# Binding a methionine-rich surface of the nucleoid-associated protein CMJ40_04530

A surface rich in methionine and leucine offers ample nonpolar area, but its flexible side chains give a partner few directional cues. A binder must match its shape while accommodating the polar groups scattered around it. This is the problem posed by the nucleoid-associated protein CMJ40_04530 from a Phycisphaerae bacterium, approached here with a helical minibinder of 79 residues. All structures, and all judgments that binding is strengthened, weakened or maintained, come from computation rather than measurement.

Target sequence: MMFDGLKNMAGMASMMKDLPKMQARLEQMKQELSSIRVEAETGGGAVRVIATGDMNVESVKIDPAMMASLVNADSPDDHRMAEELVAGAVRAAMERAREAAKTHLSNAASEMGLPIPPGGLLGP

Starting binder: GDDDDDDDEELIKRAIKVVKEIFELYEKYGPDSLKGALYALIKAFIRFVLNEIKKNGPTPELRAALRILLKYYLTVKNN

Co-folded model of the target and the binder:
């Protein structure tokens, strides 16, 4: 009856006091994503890509002997094949990075201590 | 002089920043547990802002904060 809004406000006030901790944990979580590394390769290792959980490509390594063998001929098909190997490795690495980040965020969400009491402040 | 009103405005700014950052993570990676947490957090912050308006009257800062939070609420609700 009276102070239903005050109950909500008291919970909200407590949650607002926890905001700096949530911000710090959120920043830490974003740093953790940048430390996740995944790898993909194509062409049996001819192209290897490392990507990070914050969806950046950290490195691309192309086997010099394989590239020389594929691209030293007068064939446009060899260039297209090399480009396809690179694109494929990047695409695979980025998908793996996304899945690893998604898993990490799912686990971390329960740890963030988000101020959402079931049925309390937010009720129905 | 300084008072609790400055602290409340800073807290509201922090709340909006947290919502924005969690929304960006949800938008990029999509876990359902993050969506649920974000939605509930936005609702709580909206109620806090509405209460401040009831107590102290609407200021341009409180109106802007409410507008921003409502936009996030509708965006998350419709995803």
């Amino acid at each position: 009856m009276m102070f239903d809004g005050l109950k909500n406000m008291a919970g909200m006030a407590s949650m607002m006091k926890d905001l700096p901790k949530m911000q710090a944990r959120l920043e830490q979580m974003k740093q953790e994503l940048s430390s996740i590394r995944v790898e993909a390769e194509t062409g049996g290792g001819a192209v290897r890509v490392i990507a990070t959980g914050d969806m950046n490509v950290e490195s691309v390594k192309i086997d010099p002997a394989m590239m020389a063998s594929l691209v030293n001929a007068d064939s446009p098909d060899d260039h297209r094949m090399a480009e396809e190997l690179v694109a494929g490795a990047v695409r695979a690495a980025m998908e793996r990075a996304r899945e690893a980040a998604k898993t990490h965020l799912s686990n971390a969400a329960s740890e963030m201590g988000l101020p959402i009491p079931p049925g309390g402040l937010l009720g129905p | 002089g300084d008072d609790d009103d400055d602290d409340d405005e800073e807290l509201i700014k922090r709340a909006i920043k947290v919502v924005k950052e969690i929304f960006e993570l949800y938008e990029k990676y999509g876990p359902d547990s993050l969506k649920g947490a974000l939605y509930a957090l936005i609702k709580a912050f909206i109620r806090f802002v509405l209460n401040e308006i009831k107590k102290n009257g609407p200021t341009p800062e409180l109106r802007a904060a409410l507008r921003i939070l409502l936009k996030y609420y509708l965006t998350v609700k419709n995803n």

The binder meets the target through its first two helices and the loop joining them. Each candidate carries one or two substitutions in the binder and is compared with the template, the best design at that point.

## Contacts at opposite ends of the site

Y29W + R47H is predicted to be deleterious. In the template, binder Tyr29 lies among target Leu33, Met55, Ala101 and Leu105 and hydrogen-bonds to the Gly53 backbone, while binder Arg47 rests against target Met12. Tryptophan is bulkier and lacks the tyrosine hydroxyl, which may matter, but the candidate yields no reliable bound structure and either substitution could be responsible.

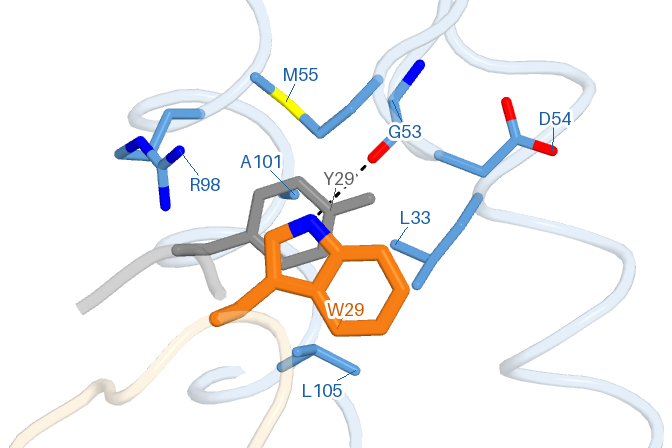
Y29W near target Leu33, Gly53, Met55 and Leu105, with the old side chain gray, the new one orange and target residues blue. Only one of the repeated predictions is pictured each time, with dashes for its possible hydrogen bonds; only those that persist from model to model count as bonds in the text.

For L41R + F48Y, the predicted effect is strongly deleterious, and the binding geometry becomes uncertain. Binder Leu41 had contacted target Met15, and binder Phe48 target Met12 and Met16. Placing a charge and a hydroxyl against these methionines plausibly costs hydration without supplying polar partners.

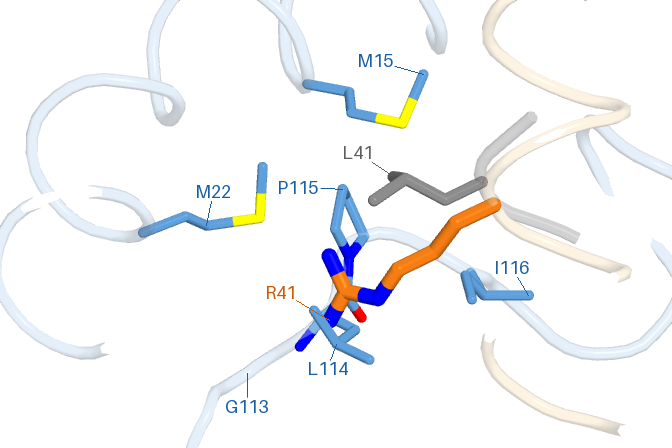
L41R, laid onto the template's pose, near target Met15, Met22 and Leu114.

## The target's C-terminal loop

A37L is predicted to be neutral. Binder Ala37 touches target Leu114, whereas leucine reaches Ala109 and Met112 instead; binder Val18 also picks up target Met22. The larger residue fits, but seems mainly to exchange one nonpolar contact for others.

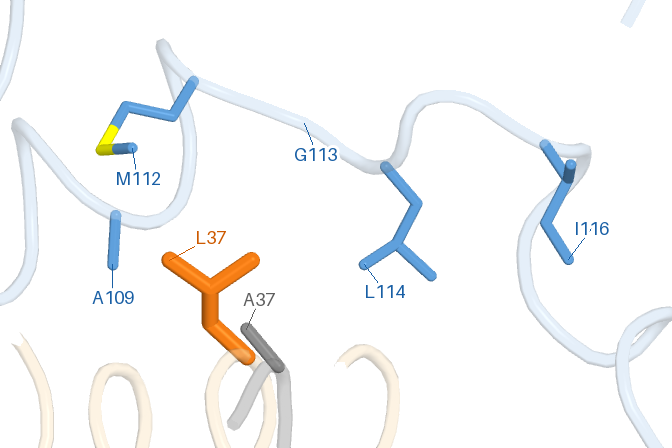
A37L beside target Ala109, Met112 and Leu114.

A37F + A40G likewise gives a neutral prediction. The phenyl ring keeps target Leu114 and adds Met22 and Met112, while binder Gly40 only grazes target Leu114 and Ile116. Further contacts appear elsewhere, so the interface does not explain the lack of benefit. The starting design remains the template.

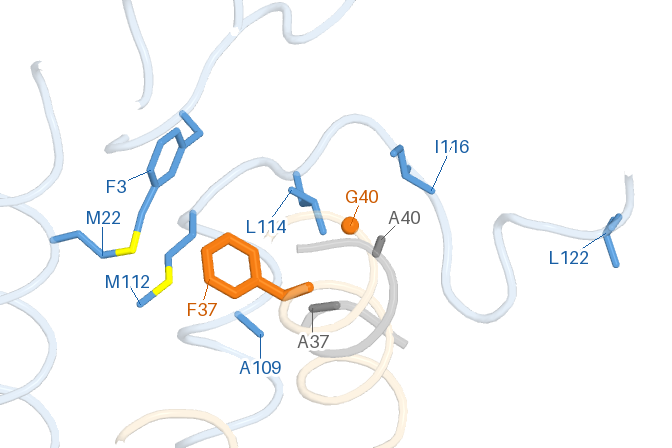
A37F + A40G with target Met22, Met112, Leu114 and Ile116.

## The binder's aromatic side chains

Y29H + N51Q is predicted to be deleterious, with no dependable model of the complex. Histidine is shorter and more polar than binder Tyr29 and may be unable both to fill its pocket and to reach target Gly53. The larger tryptophan was also part of a deleterious pair, suggesting a specific fit for tyrosine. However, binder Asn51, which adjoins target Met9, changes too.

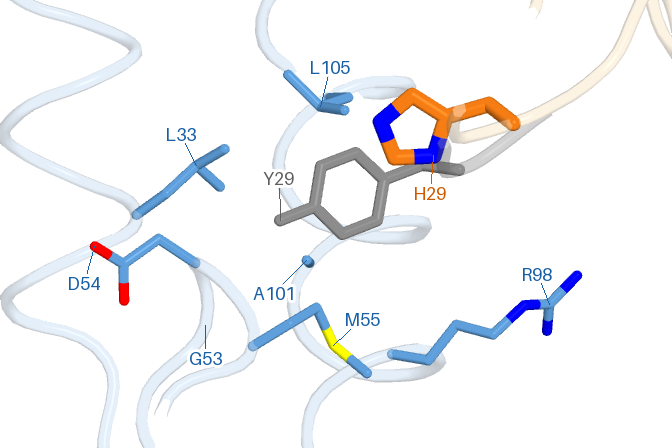
Y29H, superimposed on the template's pose, among target Leu33, Gly53, Met55 and Leu105.

The pair K43R + F48T is neutral by prediction. Binder Phe48 covered target Met12 and Met16; threonine contacts Gly11, Met12 and Met15 and hydrogen-bonds to the Ala10 backbone. Binder Arg43 brushes target Pro117, where lysine had no stable partner. The new interactions may offset the loss of the ring and of contacts from binder Phe45 to target Met16 and binder Arg47 to target Met12. The template is unchanged.

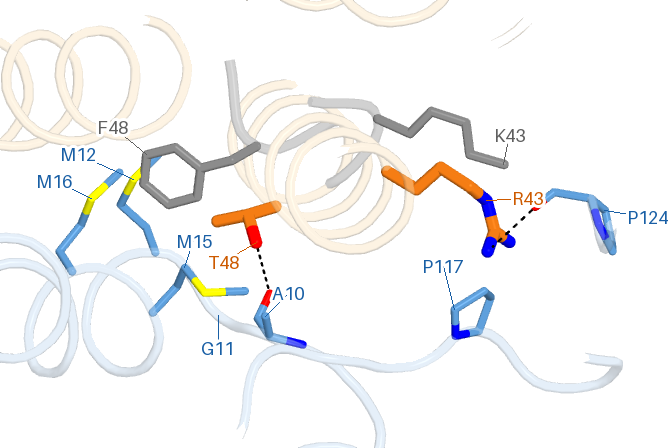
K43R + F48T with target Ala10, Met12, Met15 and Pro117.

A strongly deleterious effect is predicted for I22P + F45L, which cannot be placed reliably on the target. Binder Ile22 had met target Leu26, and binder Phe45 target Met16 and Leu19. Proline removes a backbone hydrogen-bond donor and probably distorts the first helix, while leucine offers less surface than phenylalanine. Their shares of the loss are unresolved.

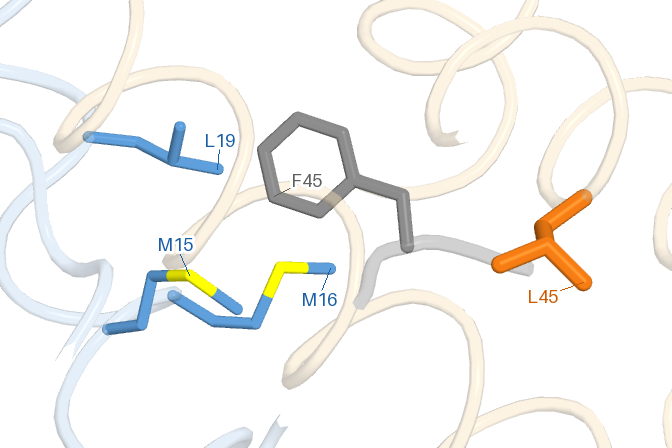
F45L, overlaid on the template's pose, near target Met15, Met16 and Leu19.

## Along the first helix

V18I is predicted to be beneficial and becomes the template. Binder Val18 contacted target Gln23; isoleucine retains it and extends to Leu19 and Met22, while binder Arg14 gains target Pro20. The added methylene group apparently fills nonpolar space that valine left open. As the only substitution, it can be credited with the gain.

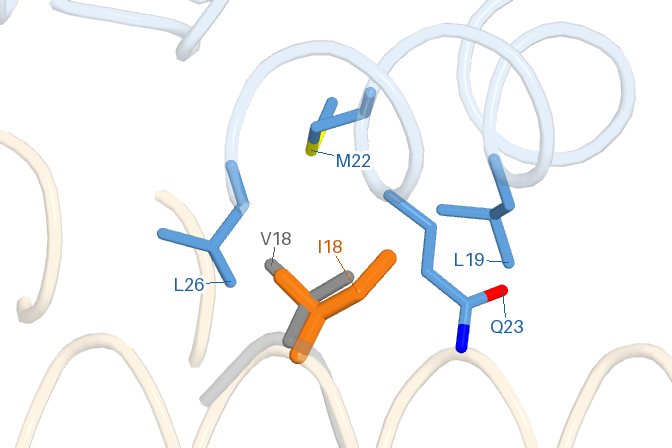
V18I against target Leu19, Met22, Gln23 and Leu26.

With L11M, the prediction is neutral. Both side chains lie against target Met16, suggesting that nonpolar residues of similar size serve equally well here. The binder keeps Leu11.

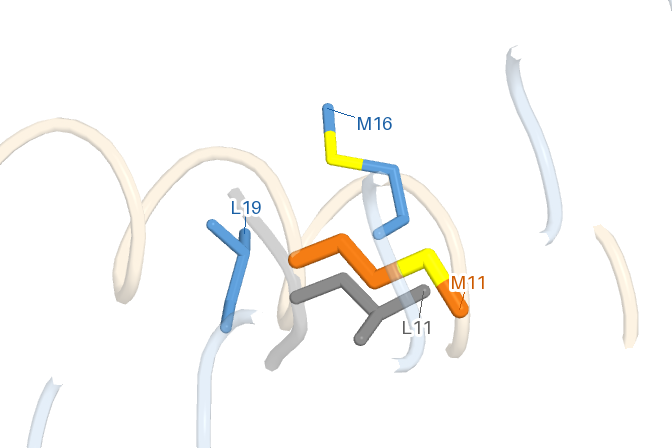
L11M beside target Met16 and Leu19.

## Along the second helix

A37F + R47Y is predicted to be beneficial, and both substitutions enter the template. Binder Phe37 adds target Met112 to the Leu114 contact made by alanine. Binder Tyr47 spans target Met9 and Met12, where arginine reached only Met12. Aromatic rings generally associate well with methionine, which may account for the gain. Phe37 was earlier part of a neutral pair, but the backgrounds differ, so neither substitution is isolated.

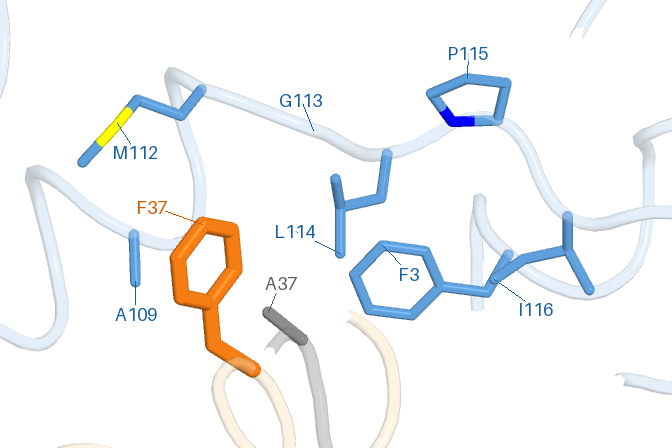
A37F near target Ala109, Met112 and Leu114.

Y47V is then predicted to be neutral, and tyrosine is retained. Valine keeps target Met12 and trades Met9 for Leu121, while binder Tyr29 loses a contact with target Arg98. A ring is therefore apparently dispensable at binder position 47; uncharged, largely nonpolar surface may suffice.

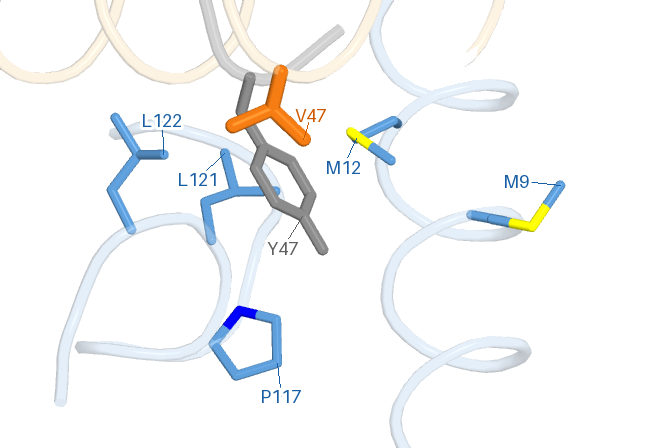
Y47V with target Met9, Met12 and Leu121.

## Around target Leu105

A15G + L34K is predicted to be strongly deleterious, leaving the bound arrangement undefined. Binder Leu34 had rested on target Leu105, a poor environment for a charged lysine. Binder Ala15 only skimmed target Met16 and Leu19, but glycine could destabilize the first helix. Both effects may contribute.

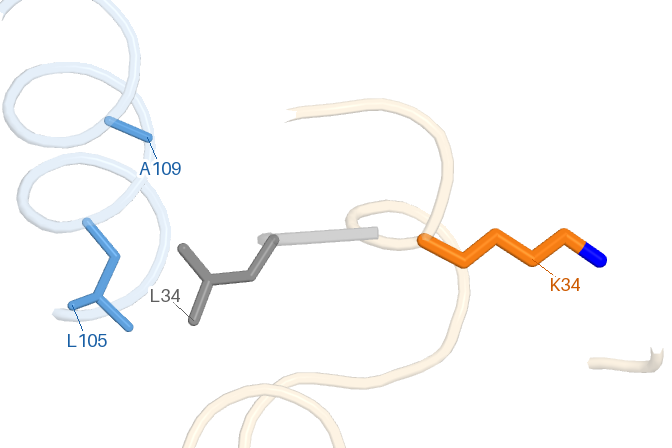
L34K, laid onto the template's pose, near target Leu105 and Ala109.

The prediction for L25W + K43W is also strongly deleterious. In the template, binder Leu25 sits against target Lys30 and Leu105, and binder Lys43 against target Leu121. Either indole ring might crowd the interface, although no trustworthy structure is available to show it.

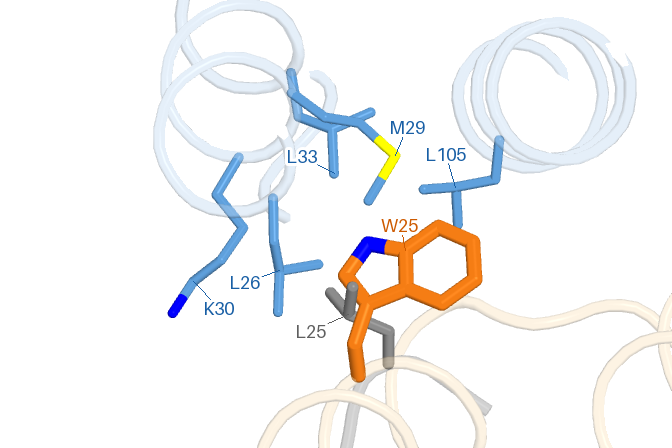
L25W, overlaid on the template's pose, among target Leu26, Met29, Lys30 and Leu105.

L25H + Y73R, too, is predicted to be strongly deleterious and gives no well-defined complex. Histidine puts a polar ring where binder Leu25 met target Lys30 and Leu105. Binder Tyr73, in the third helix, has no persistent target contact, though replacing it could disturb the fold. Together, the two candidates suggest a preference for an aliphatic residue at position 25 without establishing it.

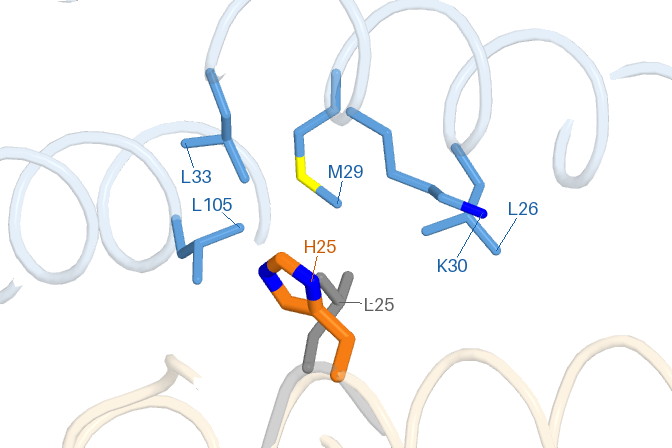
L25H, superimposed on the template's pose, near target Leu26, Lys30 and Leu105.

## The connecting loop and its flanking helices

A beneficial effect is predicted for S33E + A40G, which becomes the template. Binder Ser33 scarcely reached target Ser106, whereas the longer glutamate lies against it and forms a hydrogen bond. Binder Gly40 gives up alanine's marginal contacts with target Leu114 and Ile116, and binder Tyr29 loses its contact with target Arg98. The hydrogen bond is the more evident explanation, but glycine's contribution is not separated from it.

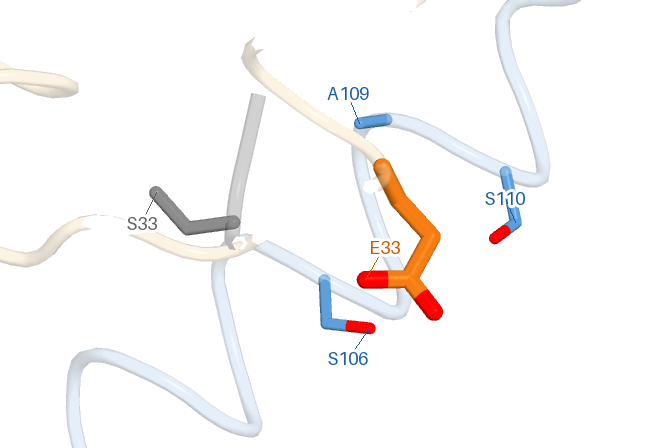
S33E near target Ser106, Ala109 and Ser110, with the previous binder laid onto the new pose.

R14L + P31V is predicted to be beneficial and is carried forward. Binder Leu14 preserves arginine's contacts with target Leu19 and Pro20 and adds Gln23, plausibly suiting this uncharged patch better. Binder Val31 touches target Lys102, Leu105 and Ser106 just as proline did, so its contacts explain no gain. Neither substitution is examined alone.

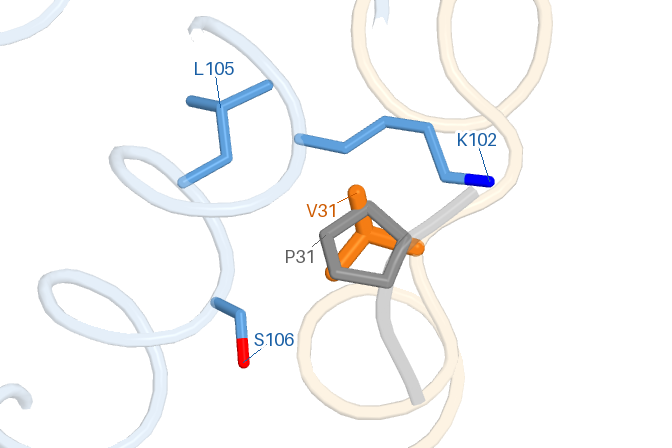
P31V beside target Lys102, Leu105 and Ser106.

## The resulting interface

The best design overall combines R14L, V18I, P31V, S33E, A37F, A40G and R47Y. It is predicted to be a large improvement on the starting binder, and its interface is modelled with confidence.

Final binder: GDDDDDDDEELIKLAIKIVKEIFELYEKYGVDELKGFLYGLIKAFIYFVLNEIKKNGPTPELRAALRILLKYYLTVKNN

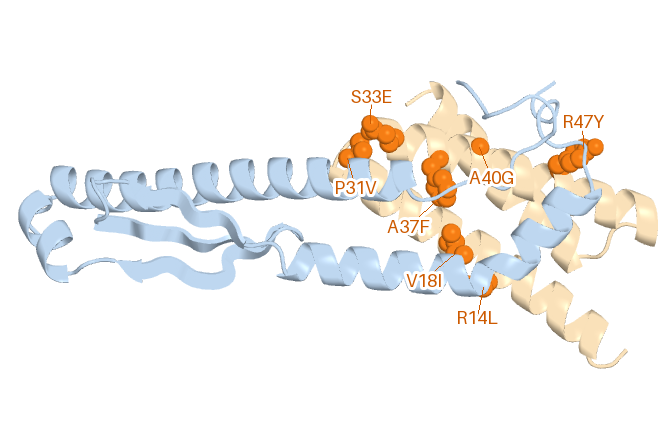
The final complex, with the target pale blue, the binder pale orange and side chains that differ from the start as orange spheres.

The predictions favor an extended nonpolar face. On the binder's first helix, aliphatic residues at positions 11, 14, 18 and 22 follow the target from Met16 to Leu26, with the clearest evidence for isoleucine at 18. On the second, Phe37 and Leu41 meet target Met22 and Leu114, while Phe45, Tyr47 and Phe48 cover the methionines from Met12 to Met16. Some latitude remains, since methionine at 11, valine at 47 and threonine at 48 all occur in neutral candidates.

Around target Leu105, the predictions favor retaining binder Leu25, Tyr29 and Leu34, with Val31 alongside. Polar groups appear best placed where they have a partner: binder Tyr29 and Lys28 with the target backbone at Gly53 and Asp54, binder Glu33 with target Ser106, and binder Glu21 in a salt bridge with target Lys30.

The changes to avoid are charges at binder positions 34 and 41, tryptophan or histidine at 25 and 29, and proline within the first helix. Glycine appears to depend on context, occurring in a deleterious pair at position 15 and a beneficial one at 40. These cautions all derive from paired substitutions and remain inferences about the individual positions.